# Designing a minibinder against toxin RelE

The target is the bacterial toxin RelE: MLPYQIDPSTGTSYNCLMRIIAKRVLREFWEHHPDAEQPLQTWYKTTELAQWGTPADVKSDYRHASILPNNRVCFNIAGNKYWLIVKIEYTFRIVYIRFVGTHAEYDAIDAATI

The starting design is a helical binder of 68 residues: QTVLELFRAFIKDPHDDKGISDLHTAVQRMSKADKKAFLAKVKRTREILGDEDIDVVISVTQEAIAAQ

Folding the sequences together gives this model.
Amino acid sequence: MLPYQIDPSTGTSYNCLMRIIAKRVLREFWEHHPDAEQPLQTWYKTTELAQWGTPADVKSDYRHASILPNNRVCFNIAGNKYWLIVKIEYTFRIVYIRFVGTHAEYDAIDAATI
Amino acid sequence: QTVLELFRAFIKDPHDDKGISDLHTAVQRMSKADKKAFLAKVKRTREILGDEDIDVVISVTQEAIAAQ
């Protein structure tokens, strides 16, 4: 997919797609949880093509995502089996992967600060 | 803080919002020639360290060069 788009009102090119730090975290997780691979790859592809400028944009792509304090978002992966927490820096379009894990692992962390 | 100092800080803590904001600003202020020199250094560092997080700095710098 092209990383830049033309603004149809001005004809000016620009990059509005999200940058994810980092796919390695997801890859390491699904190496130990093979049923997470396809759902996380789908999430990753959707996210790197997304233009999330606000939490509302996130919810338009992921209705069931939980908007958390401190620019965190929690996604349900593989139904309710795995939880993915990111921190989003909306100005620079960066999605930081802060946590991916099972339900039990989620209970041991503070989602608002991880 | 120089762009190189900010880049080294990014390597140490790529999840720091203020750090990435300061780095982005520093990259934007450089001349096109200095942006290209910085990009070359970032790419060499990426190759040496194998650190995928550095790809974000490559992307930011390439975008800044293209916007000029």

Binder helix 4 lies across target Arg19 and Ile21, with Glu52 and Glu63 pairing with target arginines. Helix 2 meets target Lys87, Phe92 and Ile94, while the binder's Phe10 and His15 reach target Ile21 and Arg98, respectively. All structures and effects here are computed, and none has been confirmed by experiment.

Each step makes substitutions in the working design, the best binder so far.

## Helix 2, helix 4 and the loop at position 15

Step 1. Would the Lys12→Ala, His24→Leu variant be predicted to bind more weakly than the starting design, or more strongly?

Result: More strongly, most likely, and it becomes the working design. Position 12 makes no steady contact either way. Leu24, like the histidine, rests on target Phe92, and binder Val60 now joins it. A nonpolar side chain plausibly suits that ring better, though neither substitution is tested alone.

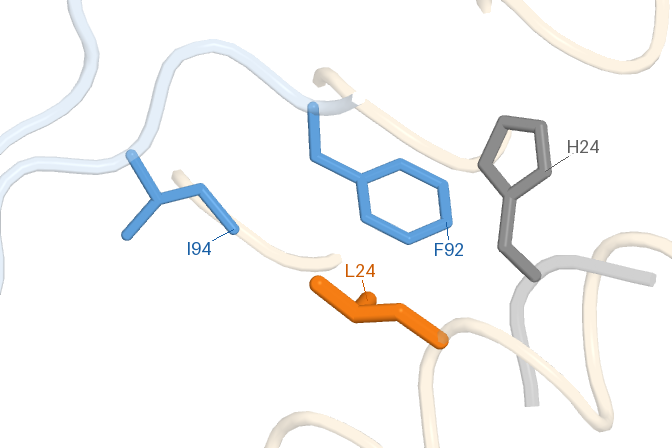
His24→Leu beside target Phe92 and Ile94, with the old side chain gray, the new one orange and target residues blue. Dashes in these pictures mark polar contacts in a single prediction; some don't hold up in repeat predictions, and the text doesn't count them.

Step 2. Does His15→Glu sacrifice predicted binding strength?

Result: No, modelled strength is preserved, and the working design stays. Both loop residues make a backbone hydrogen bond to target Arg98, which may explain why the side chain matters little here.

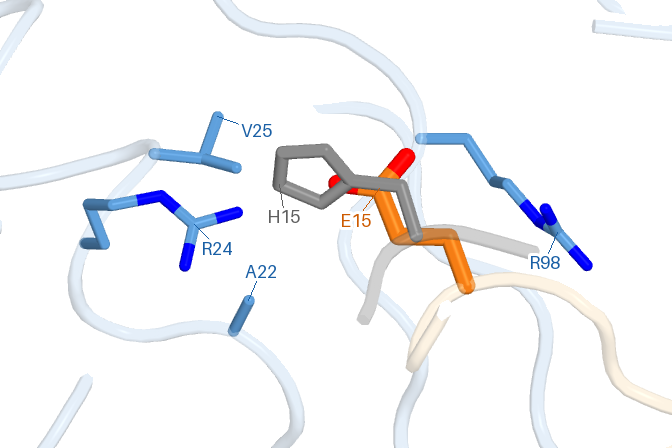
His15→Glu with target Arg24, Val25 and Arg98.

Step 3. Is the Ile20→His, Val60→Ile variant predicted to be a poorer binder?

Result: Yes, a poorer binder in the model, so it is dropped. His20 keeps the packing on target Tyr96 and adds a hydrogen bond. Ile60 adds target Ile94 to its contacts with Arg19 and Phe92. These gains do not explain the decline.

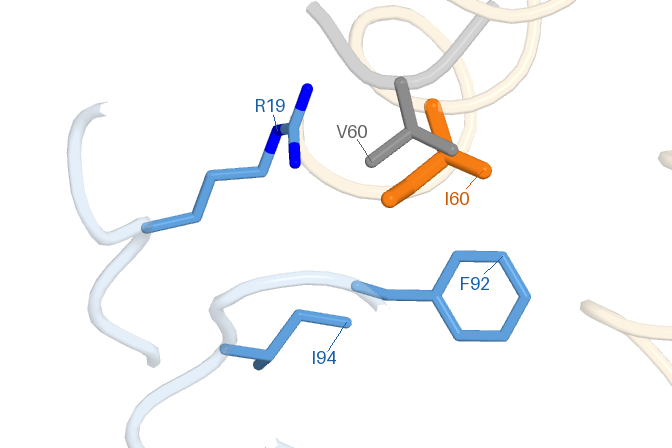
Val60→Ile among target Arg19, Phe92 and Ile94.

Step 4. Would Leu24→Lys with Ser59→Asn be expected to weaken binding or strengthen it?

Result: Weaken it greatly, most likely, and the pair is discarded. The variant has no reliable placement on the target. Leu24 had covered target Phe92 and Ser59 had hydrogen-bonded to target Arg19, so a charge beside the ring or a bulkier group beside the arginine could be responsible.

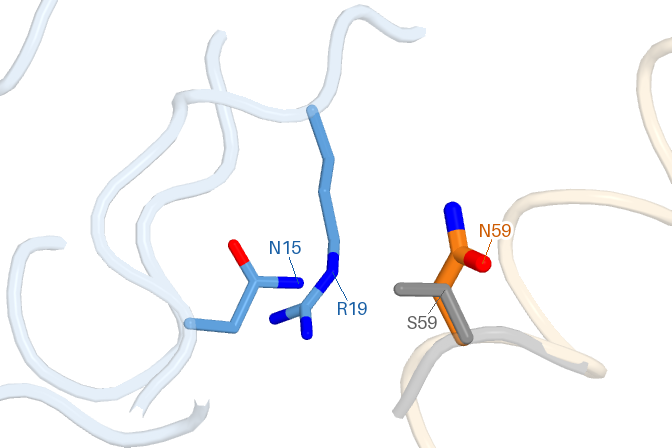
Ser59→Asn near target Asn15 and Arg19, with the variant laid onto the earlier pose.

Step 5. Does Glu63→Gln sacrifice predicted binding strength?

Result: Yes, computed strength falls, and Glu63 stays. In helix 4, the glutamate packs on target Tyr4 and forms salt bridges with Arg19 and Arg93. With glutamine, the binder's position becomes uncertain. Since the two side chains are similar in size, the negative charge is probably what counts.

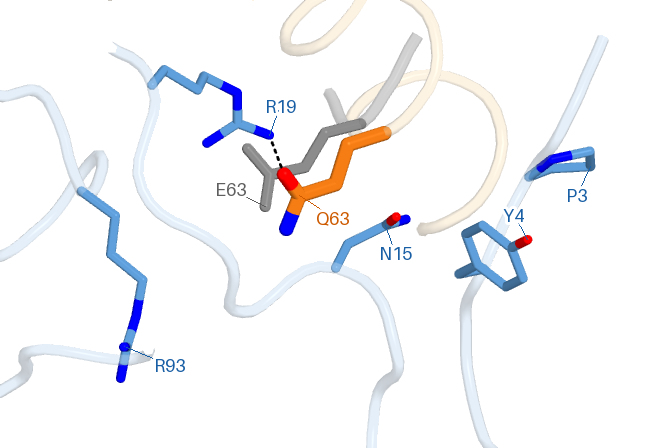
Glu63→Gln near target Tyr4, Arg19 and Arg93.

## The target face around Ile21, Lys87 and Tyr96

Step 6. Is the His15→Gly, Asp53→Trp variant predicted to be a poorer binder?

Result: No, an equivalent one in the model, and it is not kept. Asp53 only grazed the target, whereas Trp53 packs on target Ile21 and Tyr96. However, the binder shifts, Gly15 lacks the hydrogen bond to target Arg98, and Glu52 loses its salt bridge to target Arg27. Gains and losses may cancel.

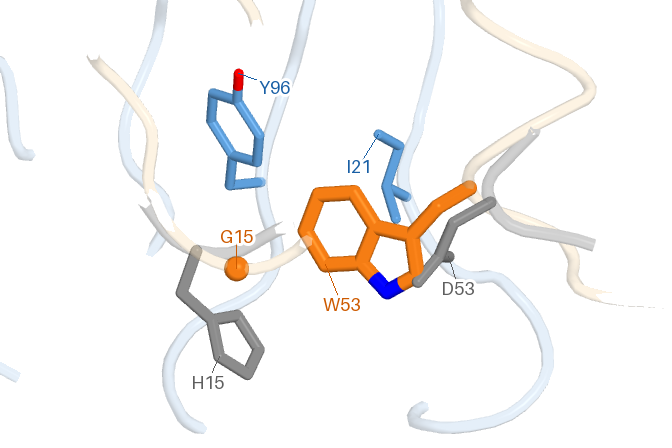
Asp53→Trp and His15→Gly with target Ile21 and Tyr96, the old binder laid onto the new pose.

Step 7. Would Phe10→Trp, Asp17→Pro, Ser21→Ala and Gln28→His together give weaker or stronger predicted binding?

Result: Weaker, most likely, so none is adopted. Trp10 packs more fully on target Ile21, while positions 21 and 28 keep similar contacts. Pro17 touches target Arg98 but gives up the salt bridge to Lys87, and binder Val60 leaves target Phe92. Those losses may outweigh the added packing.

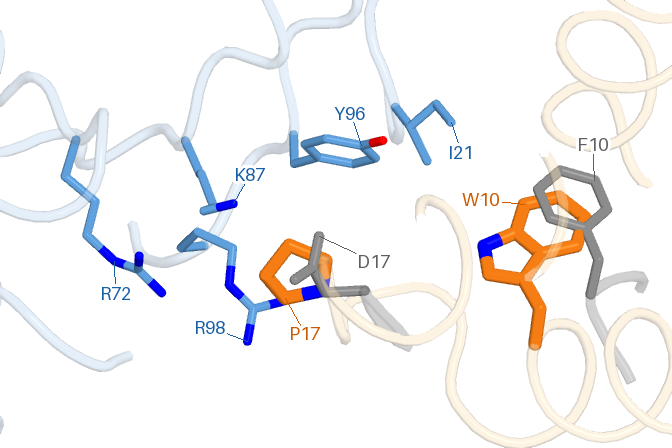
Asp17→Pro and Phe10→Trp with target Ile21, Lys87 and Arg98.

Step 8. Does combining Asp17→Gln, Leu24→Gln, Val60→Gln and Glu63→Tyr sacrifice predicted binding strength?

Result: Yes, a great deal in the model, and the set is rejected. No dependable pose emerges. Two acids that paired with target Lys87, Arg19 and Arg93 disappear, and both nonpolar residues on target Phe92 turn polar. Any of these could contribute.

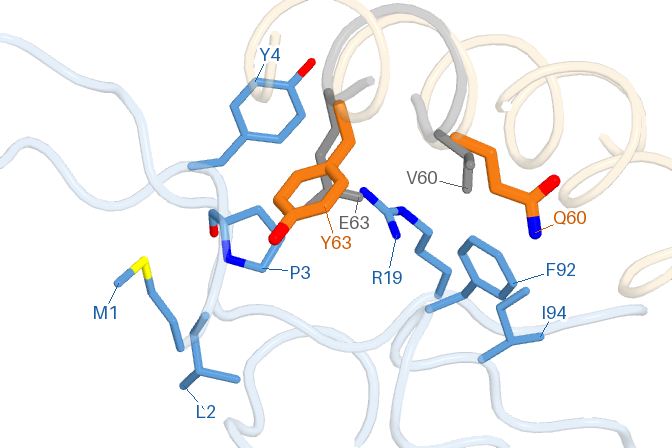
Glu63→Tyr and Val60→Gln near target Tyr4, Arg19 and Phe92, with the variant laid onto the earlier pose.

Step 9. Is the Asp17→Tyr variant predicted to be a poorer binder?

Result: No, a better binder in the model, and it becomes the working design. Tyr17 trades the salt bridge with target Lys87 for packing on Ile97 and Arg98. The binder shifts: Leu24 leaves target Phe92, while Phe10 packs on target Ile21 and, along with Ile11, makes backbone hydrogen bonds to target Arg24. The gain may come from this whole rearrangement.

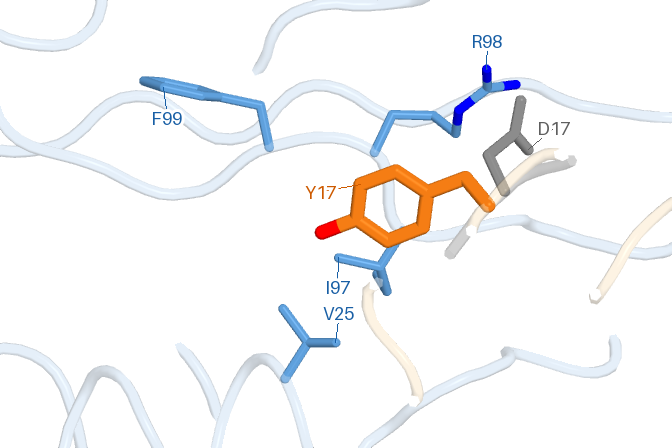
Asp17→Tyr beside target Ile97 and Arg98, with the old binder laid onto the new pose.

## Helix 1 and the loop facing target Arg24

Step 10. Would Phe10→Leu, Ile11→Leu, Gln28→Leu and Val57→Leu together give weaker or stronger predicted binding?

Result: Much weaker, most likely, and they are dropped. Leu28 still meets target Phe92, and Leu57 loses only a marginal contact. But the pose moves, and positions 10 and 11 lose their hold on target Ile21 and Arg24. Releasing helix 1 is a plausible cause.

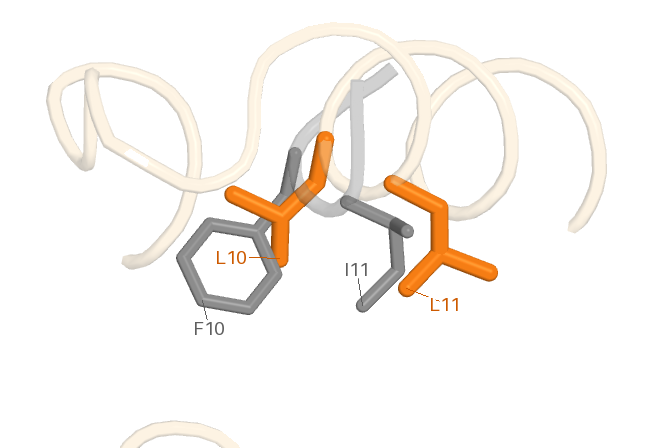
Phe10→Leu and Ile11→Leu, with the old binder laid onto the new pose and no target residue close enough to draw.

Step 11. Does combining Phe10→His, Ser21→Gln, Asp53→Ala and Glu63→Ile sacrifice predicted binding strength?

Result: Yes, modelled strength drops sharply, and the working design stands. The variant cannot be placed with confidence. It alters residues that packed on target Ile21 and Tyr96 and removes salt bridges to target Arg24 and Arg19. Losing Glu63 was costly before, but its share here is unknown.

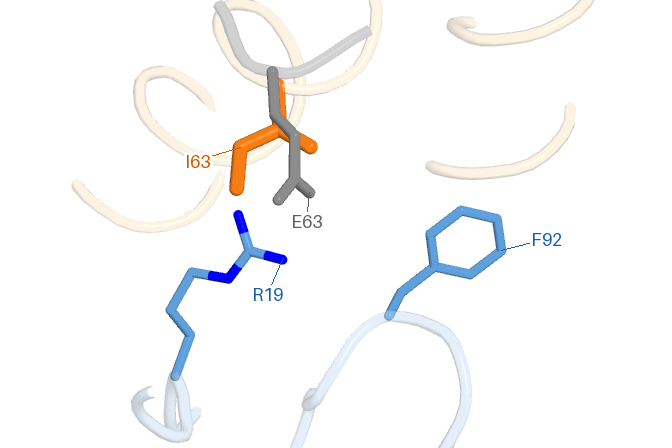
Glu63→Ile near target Arg19 and Phe92, with the variant laid onto the earlier pose.

Step 12. Is the His15→Glu variant of this working design predicted to be a poorer binder?

Result: Yes, far poorer in the model, so His15 stays. In this pose, unlike that of step 2, the histidine packs on target Val25 and hydrogen-bonds to target Glu28. Glu15 gains a salt bridge to target Arg24, but the binder shifts and helix 1 loses its hydrogen bonds to that arginine. Repulsion from Glu28 may be the trigger.

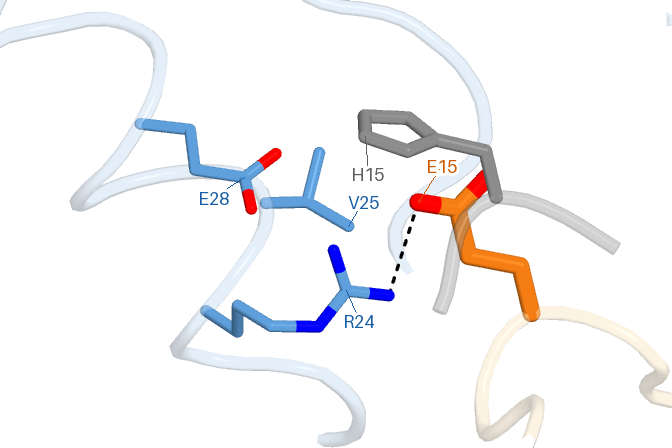
His15→Glu among target Arg24, Val25 and Glu28.

Step 13. Would His15→Thr, Tyr17→Ser, Gln28→Ala and Ser59→Glu together give weaker or stronger predicted binding?

Result: Much weaker, most likely, and none is kept. The pose shifts, with Thr15 and Ser17 hydrogen-bonding to target Arg98 and Lys87, respectively. Ala28 leaves target Phe92, Glu59 only brushes target Arg19, and helix 1 releases target Arg24. The new bonds apparently cannot cover these losses.

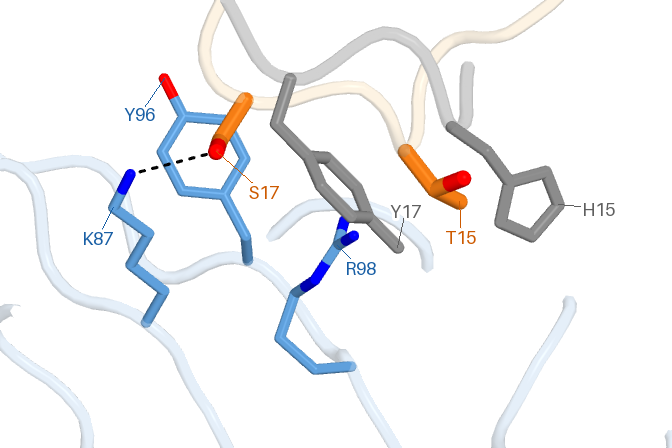
Tyr17→Ser and His15→Thr near target Lys87, Tyr96 and Arg98, with the old binder laid onto the new pose.

## Helix 2 and its loop against the target strands

Step 14. Does Ile20→Met sacrifice predicted binding strength?

Result: No, computed strength improves, giving a new working design. Ile20 packed on target Ile21 and Tyr96, while Met20 packs on Ile94 and Tyr96. The binder shifts again. Helix 1 lets go of target Arg24, but His15 regains its backbone bond to target Arg98 and Tyr17 adds target Lys87 and Tyr96. Flexible methionine may allow this seating.

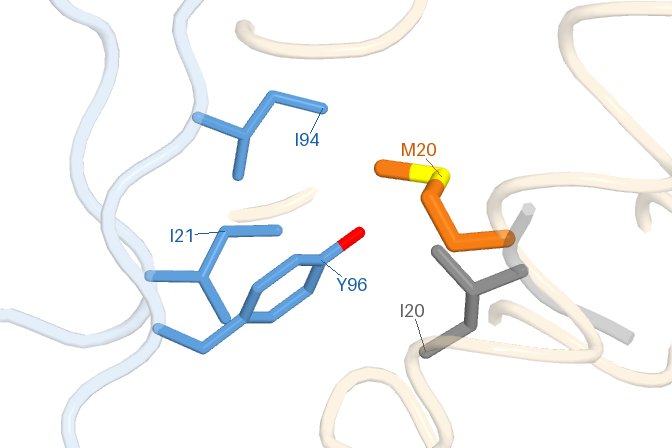
Ile20→Met among target Ile21, Ile94 and Tyr96, with the old binder laid onto the new pose.

Step 15. Is the His15→Glu variant of the Met20 design predicted to be a poorer binder?

Result: No, an equivalent one in the model, and the working design is unchanged. Glu15 keeps the backbone bond to target Arg98 and adds a salt bridge to target Arg24, without evident benefit. The swap seems tolerated when histidine is not engaging target Glu28.

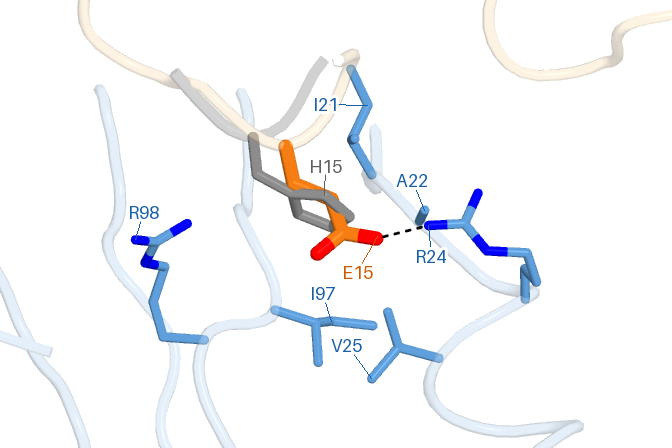
His15→Glu near target Arg24, Val25 and Arg98.

Step 16. Would His15→Glu, Tyr17→Asp, Met20→Thr and Ala26→Arg together give weaker or stronger predicted binding?

Result: Stronger, most likely, and all four are carried forward. Glu15 pairs with target Arg24, and the restored Asp17 forms salt bridges with both target Lys87 and Arg98. Thr20 stays on target Tyr96, Phe10 regains target Ile21, and Arg26 makes no steady contact. Matching acids to this basic patch may help, but no single substitution can take the credit.

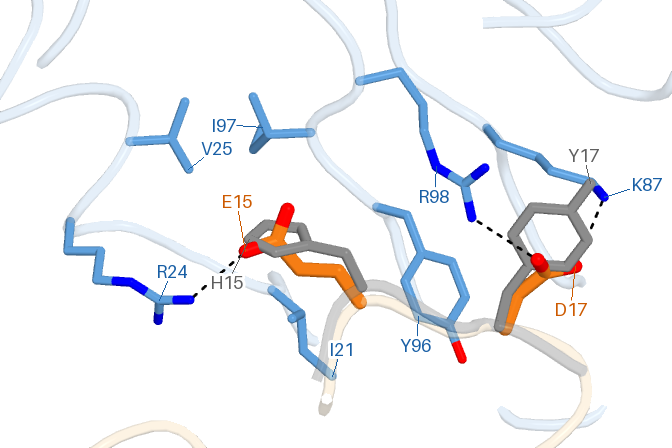
His15→Glu and Tyr17→Asp with target Arg24, Lys87, Tyr96 and Arg98.

## What RelE wants from a binder

The best design overall comes from step 16: QTVLELFRAFIADPEDDKGTSDLLTRVQRMSKADKKAFLAKVKRTREILGDEDIDVVISVTQEAIAAQ

It carries Lys12→Ala, His15→Glu, Ile20→Thr, His24→Leu and Ala26→Arg. Its modelled interface is confident, and its predicted binding is far stronger than the starting design's.

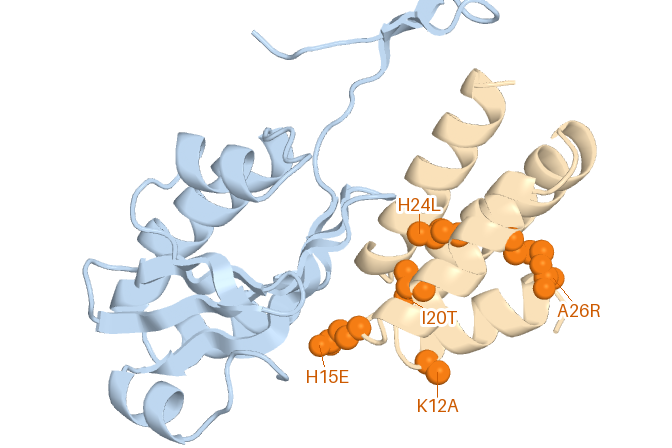
The final complex, with the target pale blue, the binder pale orange and side chains that differ from the start as orange spheres.

The predictions favor acidic binder residues around a largely nonpolar center. Glu63, facing target Arg19 and Arg93, has the clearest support, since every variant lacking it fares worse. Asp17 pairs with target Lys87 and Arg98, Glu15 and Asp53 with Arg24, and Glu52 with Arg27.

In the center, the favored arrangement puts Leu24 and Val60 on target Phe92, Phe10 and Val56 on target Ile21, and a small hydrogen-bonding Ser59 at target Arg19. Position 20 meets target Tyr96, with methionine or threonine in the best designs. Position 17 can also take tyrosine, with a shift in pose.

The predictions argue against neutralizing Glu63 and, less directly, against lysine or glutamine at position 24. They also disfavor an acid at position 15 when the pose brings it near target Glu28, so a substitution is best judged in the pose it will occupy.